# Fitting a two-helix minibinder to a Flavobacterium HPt domain-containing protein

How does a small, acidic binder cover a helical surface where greasy side chains alternate with polar and charged ones? That is the problem posed by this site on an HPt domain-containing protein from Flavobacterium. Its leucines, isoleucines and valines offer nonpolar surface to bury, but any polar neighbor buried with them loses its water and needs a new partner. All structures and binding effects described here come from computation, not from measurement.

Target sequence: MDQDIILDKLKKAKQELIFNHEELQRCTKDLKIANVNLNIREKEKELNMEEFNSGLEQMMFAISHKVRKSVANILGLSKLLCEDVNLGNNELKEILLLIIQSAESLNASTEELSKFICIKRRTDI

Starting binder, 65 residues: MEEEILKKVLRAIGENFAEKIEDLVEKVLDDDDSDDEDILRELAEAIESAVDEFEEELEEVLEEA

Folding the sequences together gives this model.
Amino acid sequence: MDQDIILDKLKKAKQELIFNHEELQRCTKDLKIANVNLNIREKEKELNMEEFNSGLEQMMFAISHKVRKSVANILGLSKLLCEDVNLGNNELKEILLLIIQSAESLNASTEELSKFICIKRRTDI
Amino acid sequence: MEEEILKKVLRAIGENFAEKIEDLVEKVLDDDDSDDEDILRELAEAIESAVDEFEEELEEVLEEA
Repeated sequence: MDQDIILDKLKKAKQELIFNHEELQRCTKDLKIANVNLNIREKEKELNMEEFNSGLEQMMFAISHKVRKSVANILGLSKLLCEDVNLGNNELKEILLLIIQSAESLNASTEELSKFICIKRRTDI
Repeated sequence: MEEEILKKVLRAIGENFAEKIEDLVEKVLDDDDSDDEDILRELAEAIESAVDEFEEELEEVLEEA
């Protein structure tokens, strides 16, 4: 009688261990699948961030080029004031107004650059 | 915070440069002797100095960004 009780307890313990082992195997499989899916999502986010950052860099380079072009225009027009000996009054006024216009264009390009700096810093996280 | 400061500094650099150029040019345009070689040479030198100052300020801001 006592031997039969012990054997029944051992049988129930064995069944419980089998069940727990099977549950651990299912949990391990689910964790492996979840890890694979997390790694795929992480890689997709990294690629999307790289594409976005590349686009921002291209646009900042284009704006920097506009700034350099406006600077070159201003310096070139300024050099004409000194070196072109036979400027008439109408030509002189036109050059001076083009200098002002180039300075206004430079200000606009600097404003554009400030907007892209804000966007770029938001994506660095 | 840093982003807002950089935005304000860049805007100020551009606005201050444009205002300085406008002031320099308008003084010459308002002067009846605006075709004087000495006056035009002084204007060109002032513009070049303003451009150099702008480029230095811009480079400092972009290095910090």

Each round makes one edit to the baseline, meaning the best design so far, and the starting binder is the first baseline.

## The two helices and the loop between them

What is the predicted net effect on binding when the baseline is given p.Ala44Lys? A net loss. Ala44, in the binder's second helix, rests against the target's Ser78 and forms a backbone hydrogen bond with it. With lysine there, the binder has no reliable placement on the target. A likely reason is that a spot suited to a methyl group cannot take a long, charged chain.

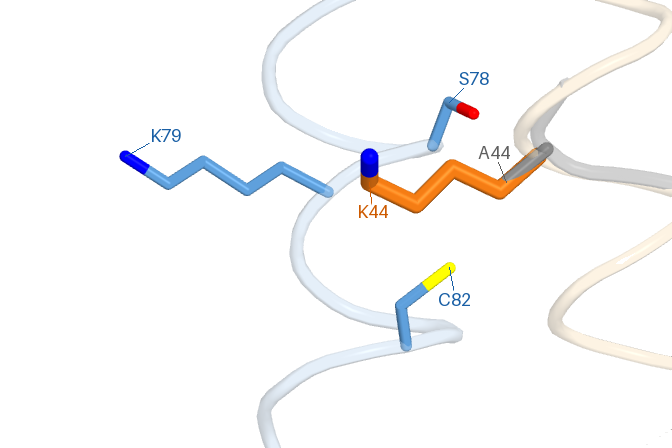
The p.Ala44Lys variant is laid onto the earlier pose near target Ser78, Lys79 and Cys82, with the old side chain gray, the new one orange and target residues blue. Each close-up shows one of several predicted models, with close polar atoms joined by dashes; the text follows the consensus of the predictions, so the two can differ.

True or false: with p.Ser34Pro, the binder is no longer predicted to bind as well as the baseline. False; it does about as well. Ser34, in the loop joining the binder's helices, only grazes the target's Leu92, whereas proline's nonpolar ring settles against it. The backbone of binder Glu64 also gains a hydrogen bond to target Arg121. These additions bring no clear advantage, and the baseline keeps its serine.

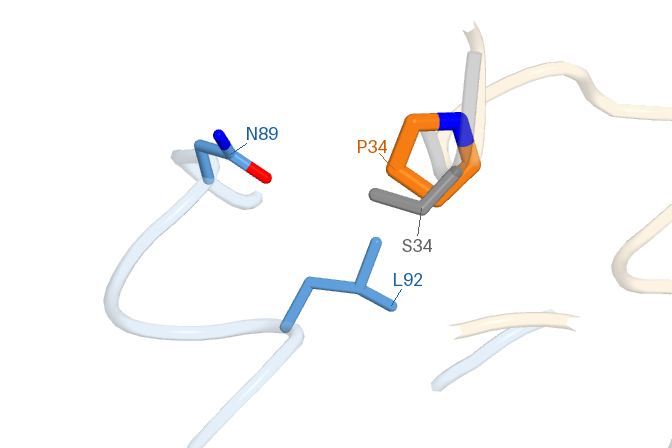
The p.Ser34Pro edit is shown beside target Asn89 and Leu92.

Would you expect p.Glu22Gln to help the binder engage the target? No, it is predicted to hinder engagement. Glu22, in the binder's first helix, lies against target Ile100 with its negative charge close to that of target Glu104. Glutamine keeps roughly the same shape and removes the charge, which looks attractive on paper, yet the variant cannot be positioned with confidence. The contacts do not explain this loss.

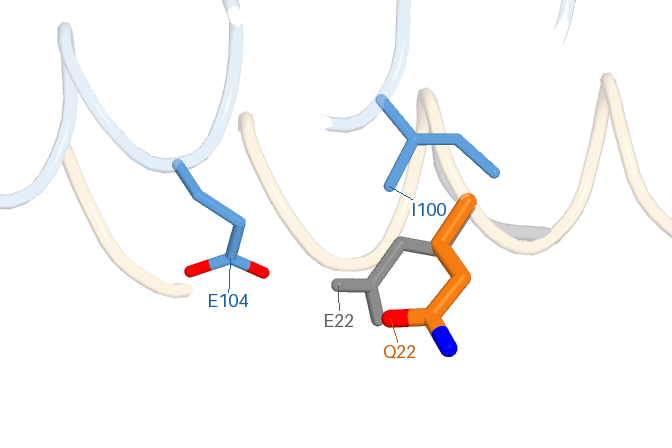
The p.Glu22Gln edit is shown with target Ile100 and Glu104.

Is p.Val28Leu likely to be harmful to binding? Yes, the prediction is that it does harm. Val28, late in the binder's first helix, makes only glancing contact with target Leu96. Leucine could in principle reach farther toward this nonpolar partner, but no dependable complex emerges. Its extra length may disturb the fit, against either the target or the binder's own second helix.

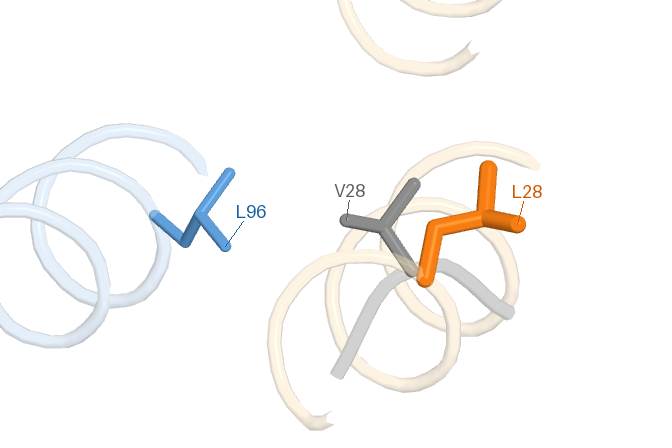
The p.Val28Leu variant is laid onto the earlier pose next to target Leu96.

What net effect on binding is expected from p.Gly14Leu? A net loss. Gly14, in the binder's first helix, just brushes target Asn107 and Thr110, and the leucine variant has no well-defined bound arrangement. Leucine usually suits a helix better than glycine does, but here the lack of a side chain probably lets the two backbones approach closely. Sparse contact need not mean spare room.

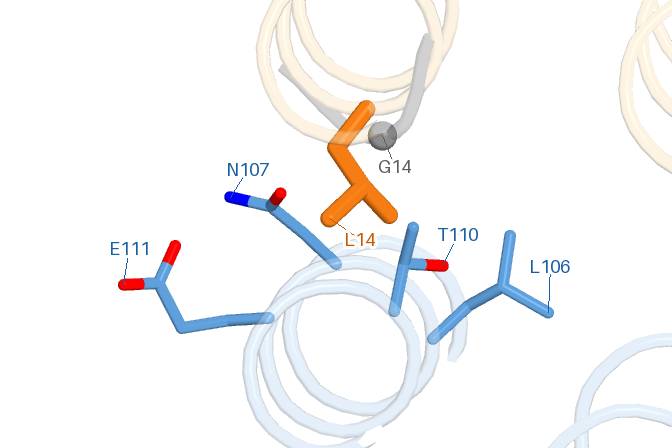
The p.Gly14Leu variant is laid onto the earlier pose among target Leu106, Asn107, Thr110 and Glu111.

## The chain ends and the connecting loop

True or false: with p.Glu2Tyr, predicted binding falls below that of the baseline. True, the variant is expected to bind less well. Glu2, near the binder's N-terminus, has only marginal contact with target Arg121, and with tyrosine the binding geometry becomes uncertain. Giving up a negative charge near an arginine may cost some attraction, although so faint a contact is weak evidence for a cause.

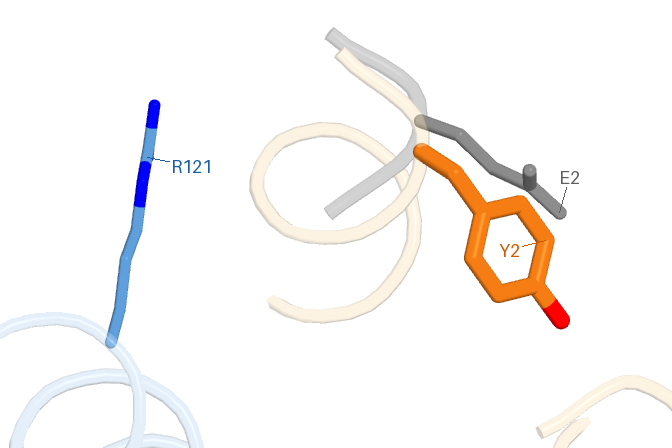
The p.Glu2Tyr edit is shown near target Arg121.

Would you expect p.Ala65Val to help the binder engage the target? Yes, by the prediction it should help. Ala65, the binder's C-terminal residue, touches target Ile117 and hydrogen-bonds to Arg121 through its backbone. Valine keeps Ile117, adds target Lys120 and gives up that hydrogen bond, while Arg121 now meets binder Glu3 and bonds to the backbone of binder Glu64. The branched side chain plausibly covers more nonpolar surface, including the hydrocarbon stem of the lysine. Val65 is carried into the baseline.

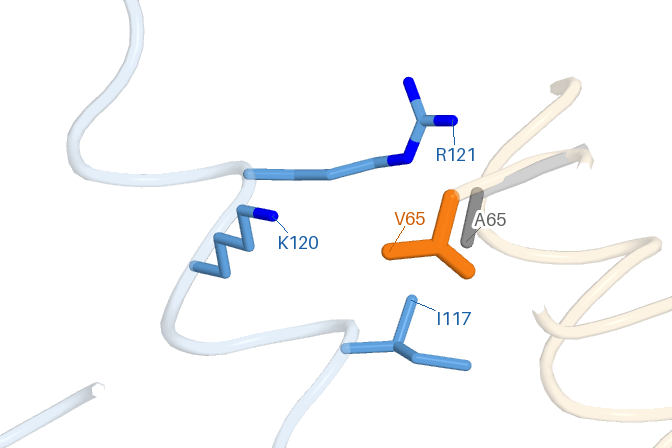
The p.Ala65Val edit is shown with target Ile117, Lys120 and Arg121.

Is p.Ser34Pro, now made alongside Val65, likely to be harmful to binding? No, it is predicted to be strongly beneficial. As before, serine's light touch on target Leu92 becomes a firmer contact with the proline ring, and this time a salt bridge between binder Glu2 and target Arg121 is lost. Proline restricts the backbone and may steady the turn between the helices. Still, the contacts do not show why an edit that made little difference earlier matters so much now. Pro34 joins Val65 in the baseline.

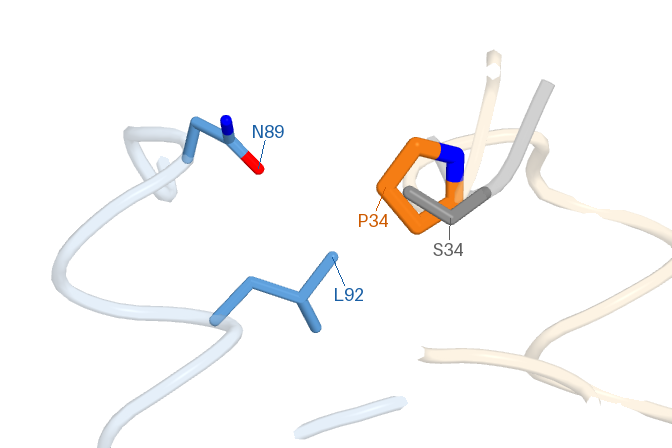
The p.Ser34Pro edit, made in the Val65 design, is shown beside target Asn89 and Leu92.

## The helical faces

What is the predicted net effect when this updated baseline is given p.Ala44Lys? A large net loss in binding. Binder Ala44 still sits against target Ser78, and lysine again leaves the complex without a trustworthy structure. A similar result in two backgrounds supports the inference that this position has little tolerance for a long, positive side chain, though it does not separate size from charge.

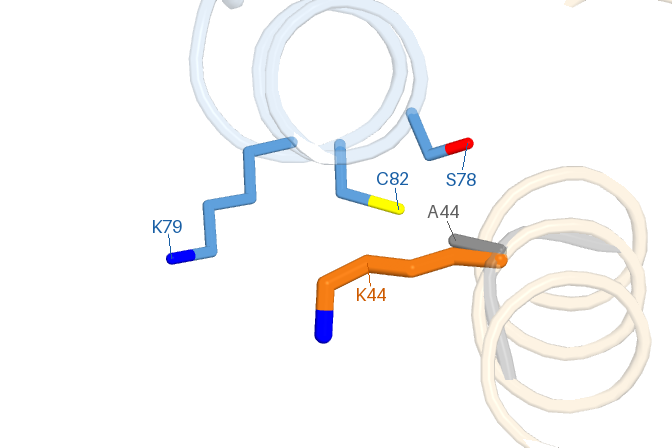
The p.Ala44Lys edit is shown near target Ser78, Lys79 and Cys82.

True or false: with p.Ala18Met, the binder is no longer expected to bind as well as the baseline. True, and the predicted drop is large. Ala18, one helical turn beyond Gly14 in the binder, nestles against target Asn107. The methionine variant cannot be placed reliably. Although methionine is flexible, it is much longer than alanine, and it probably props apart helices that need to lie close together.

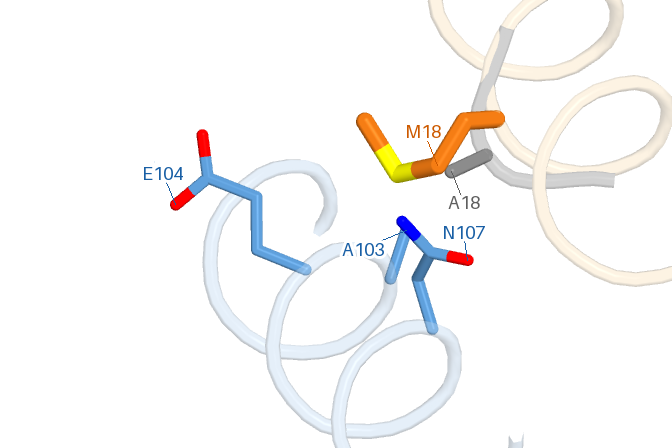
The p.Ala18Met edit is shown with target Ala103, Glu104 and Asn107.

Would you expect p.Val51Tyr to help the binder engage the target? No, it is predicted to hinder engagement severely. Val51, midway along the binder's second helix, makes a compact nonpolar contact with target Leu75. With tyrosine, no convincing bound arrangement is found. The rigid ring may be too large for the space, and its hydroxyl would be costly to bury among nonpolar side chains.

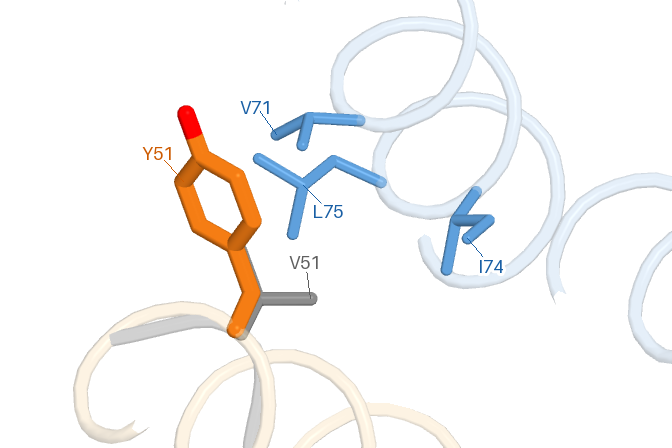
The p.Val51Tyr variant is laid onto the earlier pose near target Val71, Ile74 and Leu75.

Is p.Leu58Phe likely to be harmful to binding? No, the modelled effect is beneficial. Leu58, farther along the binder's second helix, scarcely reaches target Val67 and Leu113. Phenylalanine sits firmly against both and also meets target Ser64, which suggests that its flat ring fills space the leucine leaves empty. Elsewhere, binder Ala18 gains target Ala103 as binder Phe17 loses it, binder Phe54 gains target Thr110, and binder Glu48 parts from target Leu75. Phe58 enters the baseline with Pro34 and Val65.

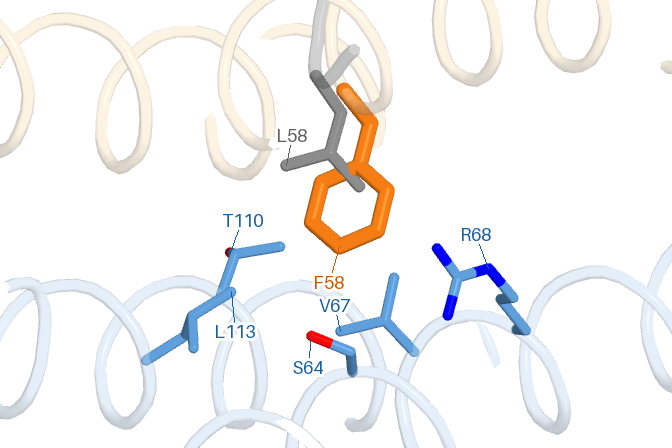
The p.Leu58Phe edit is shown among target Ser64, Val67, Arg68, Thr110 and Leu113.

## The first helix and the N-terminus

What net effect on binding is predicted for p.Gly14Ser? A net loss. Binder Gly14 skims target Leu106, Asn107 and Thr110, whereas serine presses against Thr110 and hydrogen-bonds to both it and Asn107. Contacts also form between binder Val28 and target Leu96 and between binder Glu48 and target Leu75, and the backbone of binder Glu64 bonds to target Arg121.

In exchange, target Asn107 loses its hydrogen bond to the backbone of binder Glu15 and its contact with binder Ala18, and binder Lys7 leaves target Ser114. Taken with the leucine result, this suggests that even a small side chain at position 14 shifts the helix out of its preferred seat. New hydrogen bonds need not repay the contacts they displace.

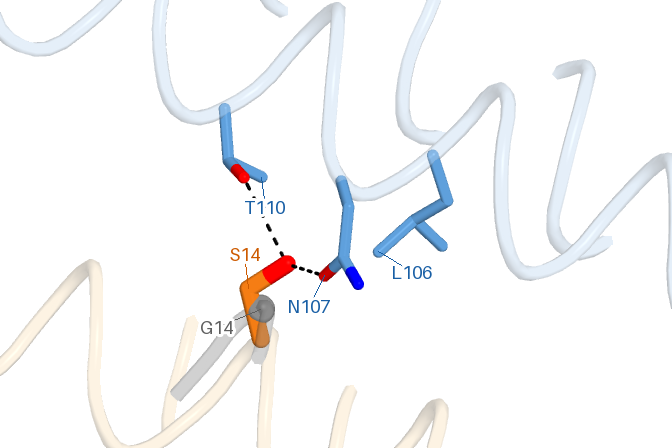
The p.Gly14Ser edit is shown with target Leu106, Asn107 and Thr110.

True or false: with p.Glu22Lys, the binder is no longer predicted to bind as well as the baseline. False; it does about as well. Lysine preserves the contact that binder Glu22 makes with target Ile100 and ends the like-charge pairing with target Glu104, but no salt bridge appears. Since neither glutamine nor lysine helps, albeit in different backgrounds, that repulsion is probably not what limits the design. Glu22 stays.

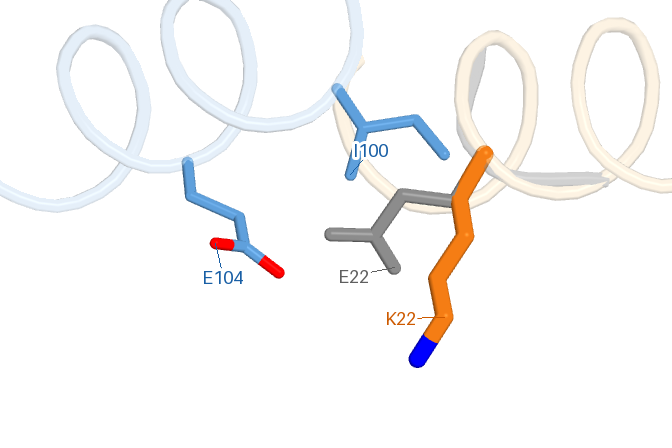
The p.Glu22Lys edit is shown with target Ile100 and Glu104.

Would you expect p.Lys8Gln to help the binder engage the target? No, predicted engagement seems unaffected. Position 8, in the binder's first helix, makes no lasting contact with the target as either lysine or glutamine. Both are polar and comfortable in a helix, so the exchange probably matters little, and the baseline keeps Lys8.

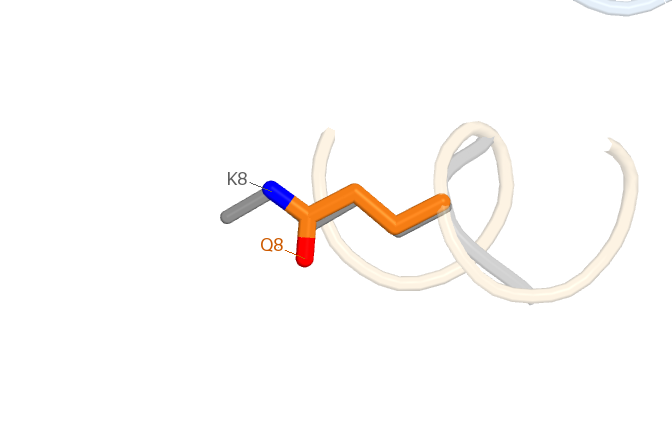
The p.Lys8Gln edit is shown with no target residue close enough to draw.

Is p.Met1Leu likely to be harmful to binding? No, it is predicted to be about neutral. Neither methionine nor leucine at the binder's N-terminus keeps a steady hold on the target, so trading one nonpolar side chain for another presumably leaves the interface alone. Met1 is retained.

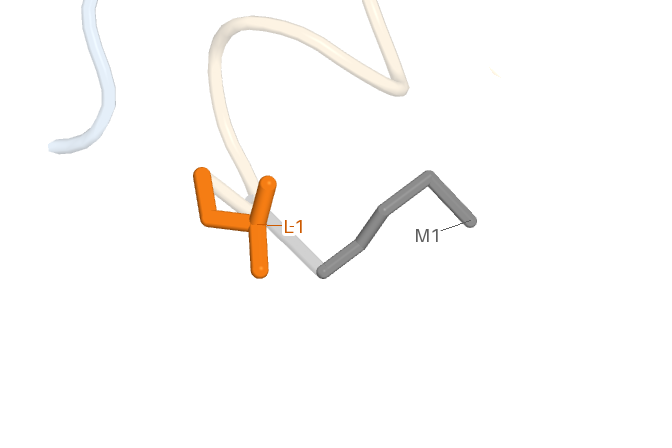
The p.Met1Leu edit is shown with the old binder laid onto the new pose and no target residue close enough to draw.

## The whole interface

The best design overall carries p.Ser34Pro, p.Leu58Phe and p.Ala65Val. It is predicted to bind far better than the starting binder, and its interface is modelled with confidence.

Final binder: MEEEILKKVLRAIGENFAEKIEDLVEKVLDDDDPDDEDILRELAEAIESAVDEFEEEFEEVLEEV

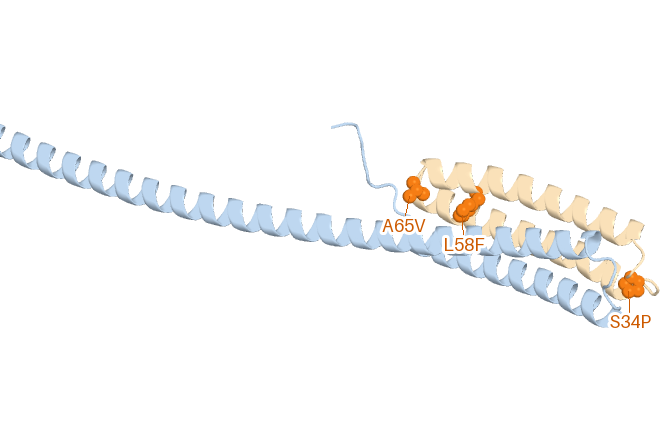
The whole final complex is shown with the target pale blue, the binder pale orange and the side chains that differ from the start as orange spheres.

The predictions favor a largely nonpolar face spread over both binder helices. On the first, Leu10 meets target Thr110, Leu113, Ser114 and Ile117, Phe17 meets Ile74 and Leu106, and Ile21, Val25 and Leu29 cover the stretch from target Ala103 back to Lys93. On the second, Leu40, Ile47 and Val51 meet target Leu92, Ile99 and Leu75 respectively, and Phe54 lies against Val67, Val71, Leu106 and Thr110. Polar support comes from the backbone of binder Glu15, bonded to target Asn107, and from a salt bridge between binder Glu59 and target Arg68. Most of these positions are untested by edits, so their roles rest on the modelled structure.

Added nonpolar bulk is favored at binder position 58, as an aromatic ring beside target Val67 and Leu113, and at position 65, as a valine that ends up against target Met60 and Ile117. Proline is favored at loop position 34, at least when Val65 is present.

Elsewhere the predictions favor small or compact residues in the binder: glycine at 14, alanine at 18 and 44, and valine at 28 and 51. They argue against crowding these positions, above all near target Asn107, and against tyrosine at 2 or glutamine at 22. Reversing the charge at 22, or making conservative swaps at 1 and 8, brings no predicted gain.